# Recognizing a helix in the Snf21 HSA domain

A tyrosine projects from one face of the target helix, its broad ring standing beside a low patch of alanine and valine. Polar and charged side chains line the rest of this long site, which belongs to the HSA domain of chromatin structure-remodeling complex subunit Snf21 from *Schizosaccharomyces pombe*.

Target sequence: QRSDRERRLKQKQCDYLQTVCAHGREINVRTKNAQARAQKANRAVLAYHSHIEKEEQRRAERNAKQRLQALKE

The starting design, a 78-residue minibinder, laid its second and third helices along that face.

Starting sequence: MLSERLARVIEKIEKAIPKARARGADPEGIEILEALLEAKKDLHDVISDGDGDDPVTRALARQSAEYAEELIQRLLSR

Folding the sequences together gives this model.
Amino acid sequence: QRSDRERRLKQKQCDYLQTVCAHGREINVRTKNAQARAQKANRAVLAYHSHIEKEEQRRAERNAKQRLQALKE
Amino acid sequence: MLSERLARVIEKIEKAIPKARARGADPEGIEILEALLEAKKDLHDVISDGDGDDPVTRALARQSAEYAEELIQRLLSR
């Protein structure tokens, strides 16, 4: 009877630990997903700035050609 | 403290999006800013629940805030 009571207490402790471990696994997955989305958004910002810088360079080159052509006149 | 800093950055982004739309800023830039907002909210939720004592999460939160501020500046300066 004491052995049965101890077994029930150990089972309750085991159930609690499994619940805590399952929570920890959920938290780890959620954290990794949040990190991945943030990294993806950060890469998109870098690609956007690079695209805009290239567009600005092409625009500057067109303007320089136009100024040079005007001088030939 | 980190949670509070993230909340302030999120608020800044939320306010910047309608301003950028009203000024006719580049729609592609606004779409990316919206993606940053969602990512920052995800990080804020993780950190607020006490999960955010991870160095990678802290570094990403700071980097994303810097990128958001740079993008906001570009979109609103036009």

Every structure and binding outcome here was computed, and none was measured. Each step changed the binder's parent sequence, meaning the best design up to that point, and was judged against it.

## 1. p.Ile32Val + p.Asp51Gln

All told, the p.Ile32Val + p.Asp51Gln variant was predicted to bind slightly more strongly. On binder helix 2, the shorter Val32 still met target Ala44 and Val45 but no longer reached Tyr48. Loop residue Gln51 stayed against target Ile27 while giving up the aspartate's salt bridge to Arg30. These losses did not explain the gain. The variant became the parent sequence.

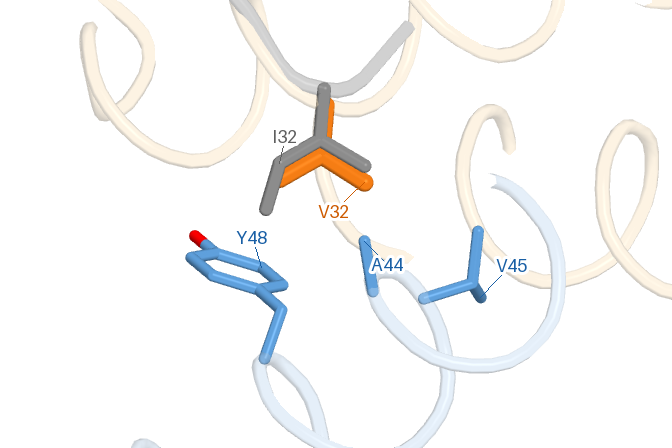
p.Ile32Val beside target Ala44, Val45 and Tyr48, with the old side chain gray, the new one orange and target residues blue. Dashes in these pictures mark polar contacts in a single prediction; the text goes by what most predictions agree on, which may be fewer bonds.

## 2. p.Gln51Gly + p.Val56Glu + p.Tyr67Asn

The modelled interface after p.Gln51Gly + p.Val56Glu + p.Tyr67Asn was plausibly more stable. On binder helix 3, Tyr67 had covered target Asn42, Val45 and Leu46; asparagine kept the Val45 contact and hydrogen-bonded to Asn42. Binder Glu56 remained against target Gln35 and added a hydrogen bond to Gln39, while the loop glycine largely released target Ile27. Polar partners may have suited the target's amides, although no change was tested alone. All three were carried forward.

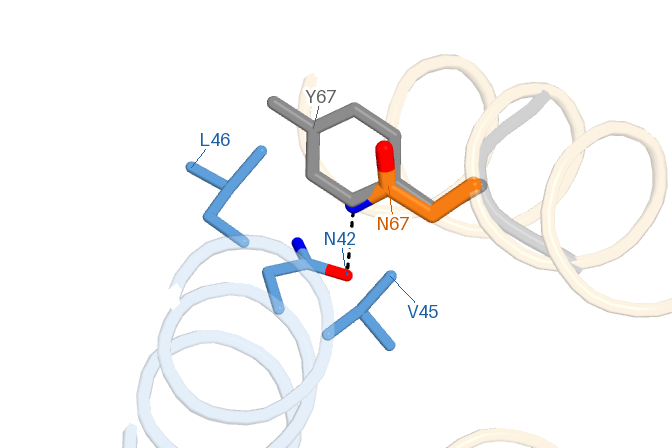
p.Tyr67Asn beside target Asn42, Val45 and Leu46.

## 3. p.Ala35Met + p.Glu70Gln

Carrying p.Ala35Met + p.Glu70Gln, the predicted complex appeared about as stable as that of the parent sequence. Binder Ala35, on helix 2, had only grazed target Ala41, whereas methionine lay across Lys40, Ala41 and Ala44. Binder position 70 remained marginal to target His49. The extra packing brought no evident benefit, and neither change was kept.

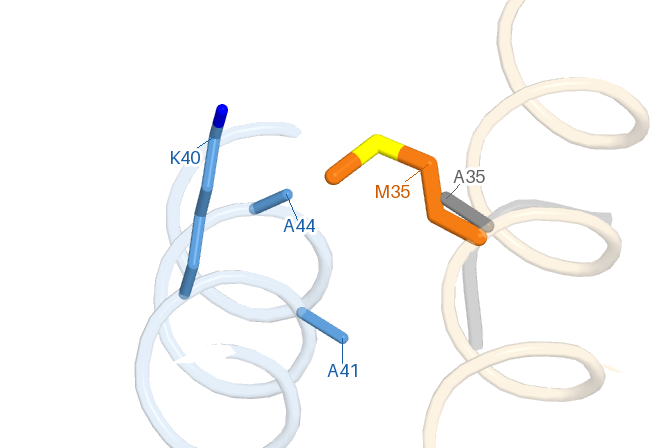
p.Ala35Met with target Lys40, Ala41 and Ala44.

## 4. p.Leu60His + p.Asn67Ser

Overall, the p.Leu60His + p.Asn67Ser variant was predicted to bind more weakly. On helix 3, His60 retained leucine's contacts with target Gln35 and Gln39 and added Ala38. Binder Ser67, however, lost the hydrogen bond to target Asn42 and scarcely reached Val45. Either a polar ring in leucine's place or the shortened reach at 67 could have been costly. The parent sequence stood.

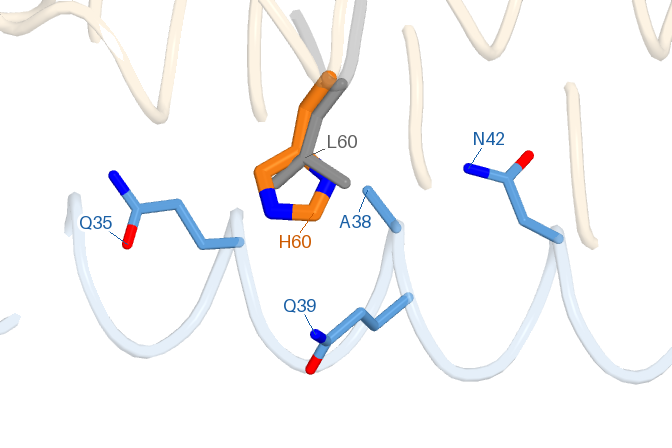
p.Leu60His among target Gln35, Ala38, Gln39 and Asn42.

## 5. p.Val46His + p.Gln63Asn

After p.Val46His + p.Gln63Asn, the computed interface was plausibly less stable. Binder His46 kept valine's contacts with target Arg30 and Thr31, reached Ala34 and hydrogen-bonded to Thr31. Yet other helix 2 residues lost their packing against target Ala34, Ala38 and Ala41, perhaps displaced by the ring. Shortening binder Gln63 also removed its hydrogen bond and packing with target Asn42. Both changes were dropped.

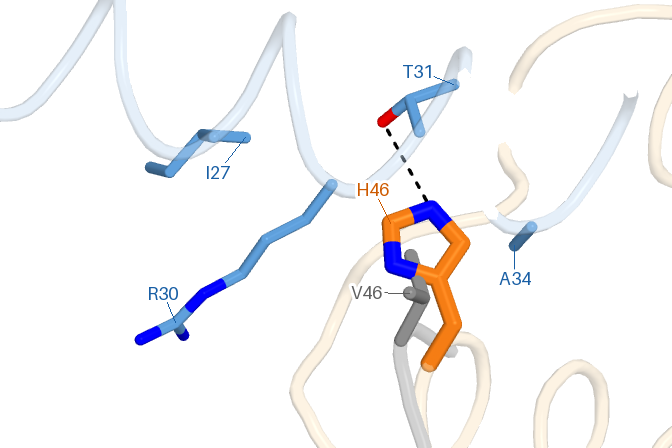
p.Val46His near target Ile27, Arg30, Thr31 and Ala34.

## 6. p.Glu28Tyr + p.Asp49Ile

With p.Glu28Tyr + p.Asp49Ile, the modelled complex appeared about as stable as before. At one end of binder helix 2, Tyr28 rested against target Tyr48 and His51, which glutamate had only brushed. At the other, Ile49 exchanged a salt bridge with target Arg30 for packing against Ile27 and Arg30. Binder Arg74 meanwhile lost interactions with target His49, Ile52 and Glu56. Gains and losses may have cancelled, and the parent sequence remained.

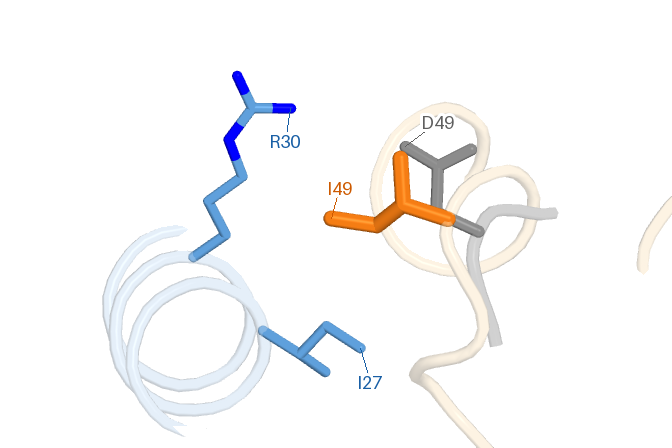
p.Asp49Ile beside target Ile27 and Arg30.

## 7. p.Gln63Glu + p.Glu70Ser

All told, the p.Gln63Glu + p.Glu70Ser variant was expected to bind more strongly. On binder helix 3, Ser70 hydrogen-bonded to target His49, which the longer glutamate had hardly engaged. Binder Glu63 stayed against target Asn42 without glutamine's hydrogen bond. A short hydroxyl side chain may have matched the histidine well, but its contribution could not be separated from that of Glu63. Both entered the parent sequence.

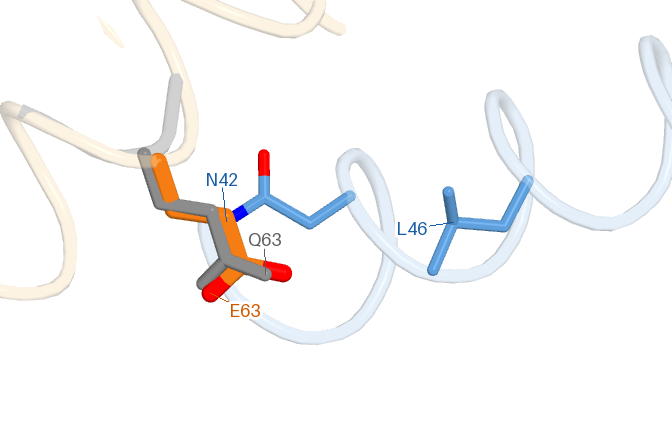
p.Gln63Glu with target Asn42 and Leu46.

## 8. p.Asp42Ala + p.Glu56Arg + p.Ser70Thr

The predicted interface after p.Asp42Ala + p.Glu56Arg + p.Ser70Thr was plausibly as stable as before. On binder helix 2, Ala42 still touched target Ala34 but lost the packing and salt bridge with Arg37. Binder Arg56 added hydrogen bonds to target Gln35 and Gln39, possibly compensating. Threonine preserved the hydroxyl at 70 and the bond to target His49. Nothing was carried forward.

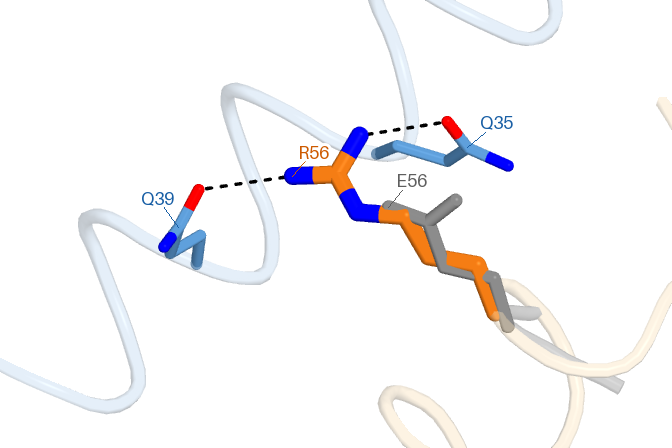
p.Glu56Arg beside target Gln35 and Gln39.

## 9. p.Asp54Ser + p.Leu60Tyr + p.Ser64Asn

Carrying p.Asp54Ser + p.Leu60Tyr + p.Ser64Asn, the computed complex appeared less stable than that of the parent sequence. Binder Tyr60 kept leucine's contacts and hydrogen-bonded to target Gln39, and binder Asn64 preserved serine's bond to target Asn42. Loop position 54 lost its faint contact with target Gln35. On the neighboring helix, binder Ala39 came away from target Arg37 and Ala38, suggesting that added bulk disturbed the fit. The variant was set aside.

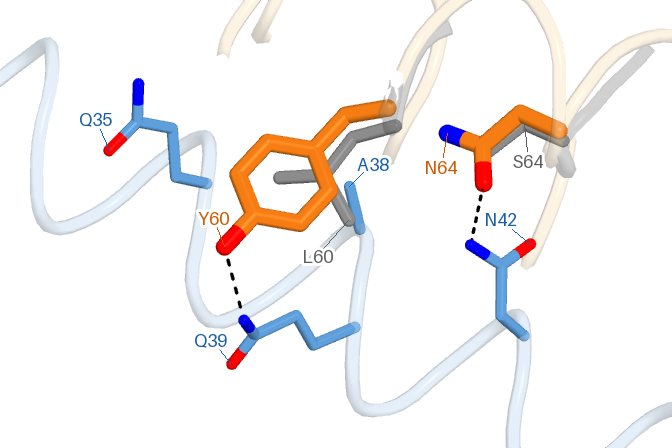
p.Leu60Tyr + p.Ser64Asn with target Gln35, Ala38, Gln39 and Asn42.

## 10. p.Gly29Val + p.Asp42Phe + p.Leu71Gln

Taken together, p.Gly29Val + p.Asp42Phe + p.Leu71Gln gave far weaker predicted binding. The binder could not be placed reliably, so its new contacts were unknown. In the parent sequence, Gly29 had lain just within reach of target Tyr48, and binder Leu71 had rested against target Val45 and Tyr48. Crowding at 29 or polarity at 71 could have spoiled this hydrophobic patch, while phenylalanine replaced the charged partner of target Arg37 with a bulky ring. No single cause was isolated, and no change was kept.

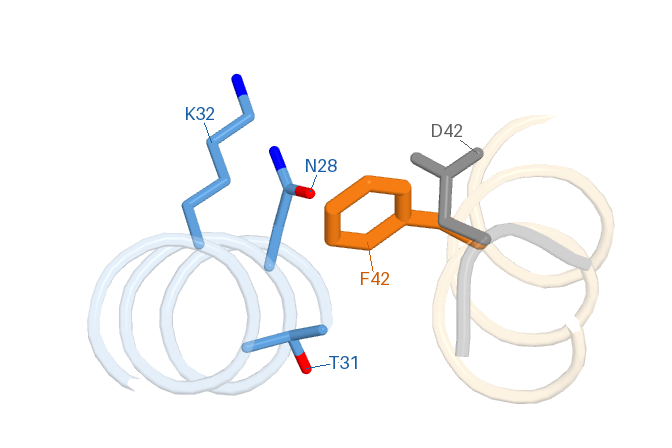
p.Asp42Phe with target Asn28, Thr31 and Lys32, the old binder superimposed on the new pose.

## 11. p.Glu63Gln + p.Ser70Gln

The modelled interface after p.Glu63Gln + p.Ser70Gln was plausibly less stable. Binder Gln63 recovered its hydrogen bond to target Asn42, but glutamine at 70 lost serine's bond to target His49. Binder Leu36 and Leu71 also slipped from target Ala41 and Val45, respectively. The result supported the pair from step 7 without distinguishing between them, and that pair stayed.

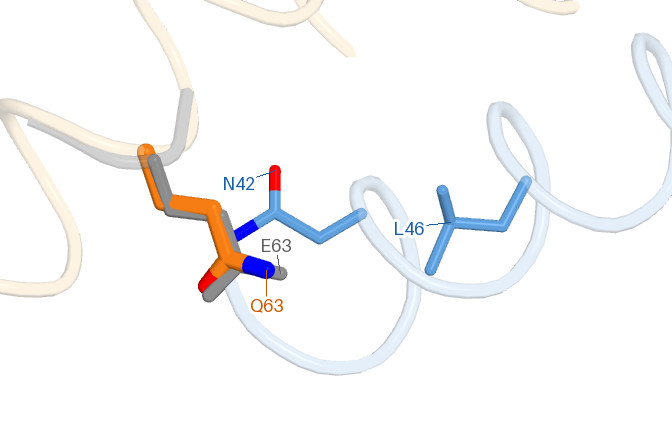
p.Glu63Gln near target Asn42 and Leu46.

## 12. p.Asp42Glu + p.Leu60Asn + p.Glu63Gln

With p.Asp42Glu + p.Leu60Asn + p.Glu63Gln, the predicted complex appeared less stable. Binder Glu42 conserved the salt bridge to target Arg37, and binder Gln63 still lay against target Asn42. Asparagine at 60 only skimmed target Gln35 and Gln39, where leucine had packed. Together with steps 4 and 9, this suggested a preference for leucine's shape and nonpolar surface, though other changes accompanied each replacement. The parent sequence was retained.

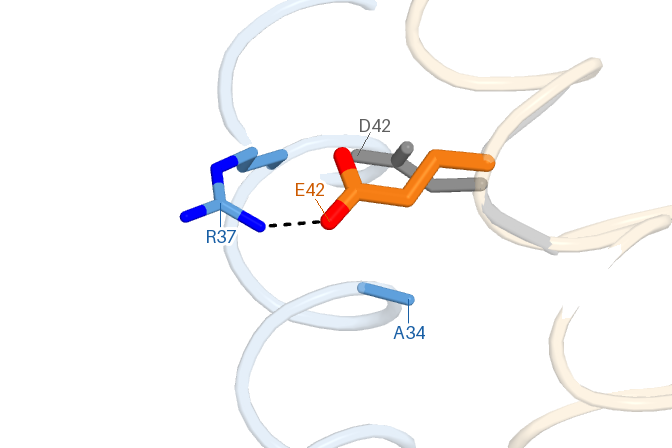
p.Asp42Glu beside target Ala34 and Arg37.

## 13. p.Asp42Ala + p.Asn67Ser

On balance, the p.Asp42Ala + p.Asn67Ser variant was predicted to bind much like the parent sequence. Alanine gave up the salt bridge to target Arg37, and serine lost the hydrogen bond to target Asn42 while staying against Val45. Neither bond therefore seemed essential, which made binder His60 the likelier liability in step 4. The changes were not adopted.

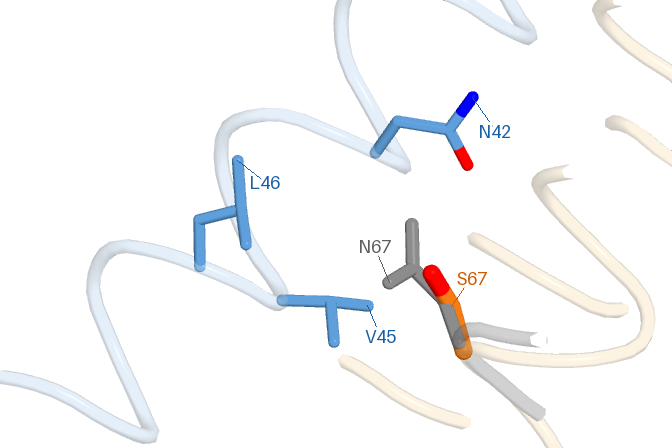
p.Asn67Ser with target Asn42, Val45 and Leu46.

## 14. p.Asp42Ala + p.Asp49Gln

After p.Asp42Ala + p.Asp49Gln, the computed interface was plausibly as stable as before. Binder helix 2 lost its salt bridges to target Arg37 and Arg30, although the new glutamine hydrogen-bonded to Arg30. Charge pairing here may have been worth little, as is common where water competes for the partners, or hydrogen bonds gained at target Gln35 and Gln39 may have compensated. The parent sequence stood.

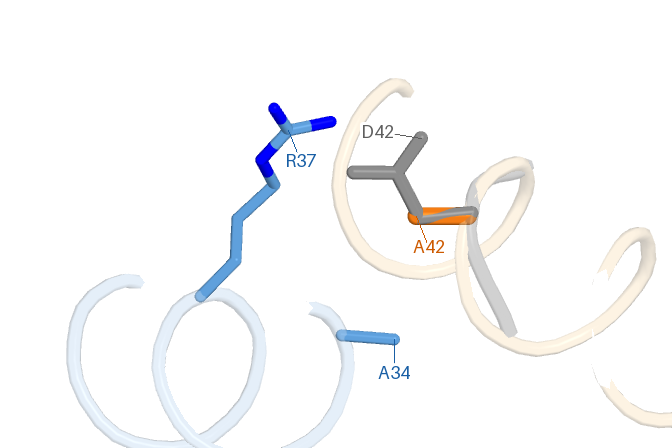
p.Asp42Ala near target Ala34 and Arg37.

## 15. p.Val32Ile + p.Asp42Ala

Carrying p.Val32Ile + p.Asp42Ala, the modelled complex appeared about as stable as that of the parent sequence. Binder Ile32 regained contact with target Tyr48 while keeping Ala44 and Val45, and alanine again released target Arg37. Either branched hydrophobic residue seemed acceptable at 32. Neither change was kept.

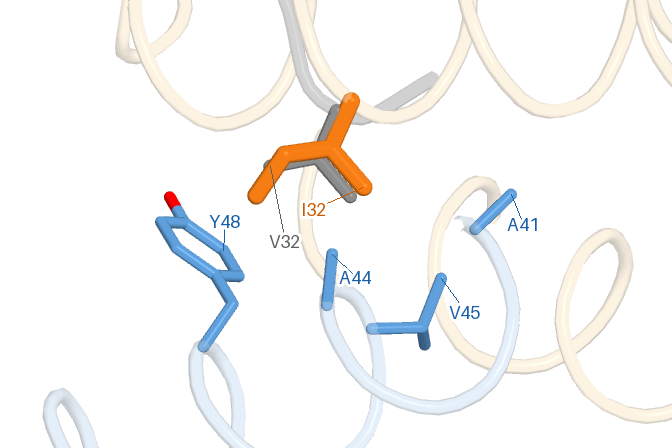
p.Val32Ile among target Ala41, Ala44, Val45 and Tyr48.

## 16. p.Leu36Tyr + p.Asp42Ala

All told, the p.Leu36Tyr + p.Asp42Ala variant was predicted to bind slightly more weakly. On binder helix 2, Leu36 had met target Ala41; tyrosine extended to Asn42 and Val45 as well. Binder Glu63, Ser64 and Asn67 all lost interactions with target Asn42, and binder Ala42 only grazed target Ala34 and Arg37. Because that alanine had been tolerated in other combinations, intrusion by the ring was the likelier cause. The variant was dropped.

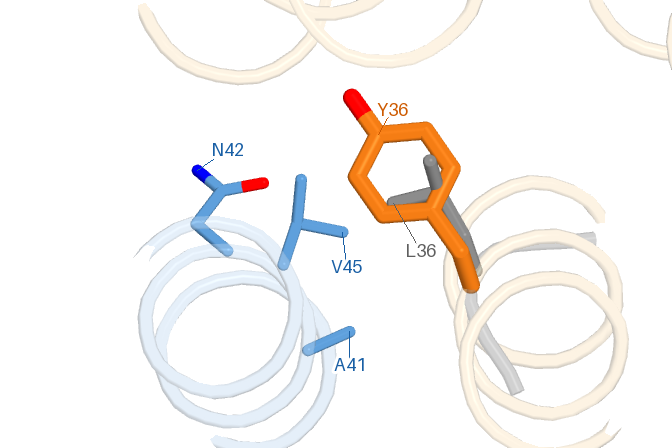
p.Leu36Tyr beside target Ala41, Asn42 and Val45.

## What the target asked of a binder

The best design came from step 7 and differed from the start by p.Ile32Val + p.Asp51Gly + p.Val56Glu + p.Gln63Glu + p.Tyr67Asn + p.Glu70Ser. It was predicted to bind far better than the starting design, with moderate confidence in the modelled interface.

Final sequence: MLSERLARVIEKIEKAIPKARARGADPEGIEVLEALLEAKKDLHDVISDGGGDDPETRALARESAENAESLIQRLLSR

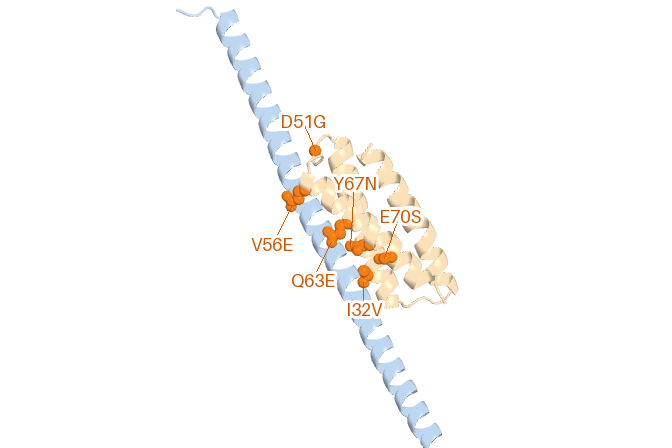
The final complex, with the target pale blue, the binder pale orange and side chains that differ from the start as orange spheres.

The predictions favored aliphatic side chains along the target's nonpolar stripe from Ala34 to Tyr48, supplied by binder Val32 (or isoleucine), Leu36, Ala39, Leu43 and Leu71. Binder Val46 and Leu60 extended this packing onto the target's polar side chains.

Along helix 3, they favored polar partners: Glu56 and Thr57 at target Gln35; Glu63, Ser64 and a compact asparagine or serine at 67 around target Asn42; and serine or threonine at 70 for target His49. Binder Asp26 and Arg74 engaged target Tyr48 and His49, respectively, but were never varied. Salt bridges to target Arg30 and Arg37 appeared dispensable.

With the caution that changes always came in groups, the predictions disfavored rings at binder positions 36, 46 and 60, a small polar replacement for Leu60, and above all the combination of bulk at 29 and 42 with polarity at 71. Larger side chains often gained local contacts while others were lost elsewhere, so the favored binder seemed to be one that kept both helices seated.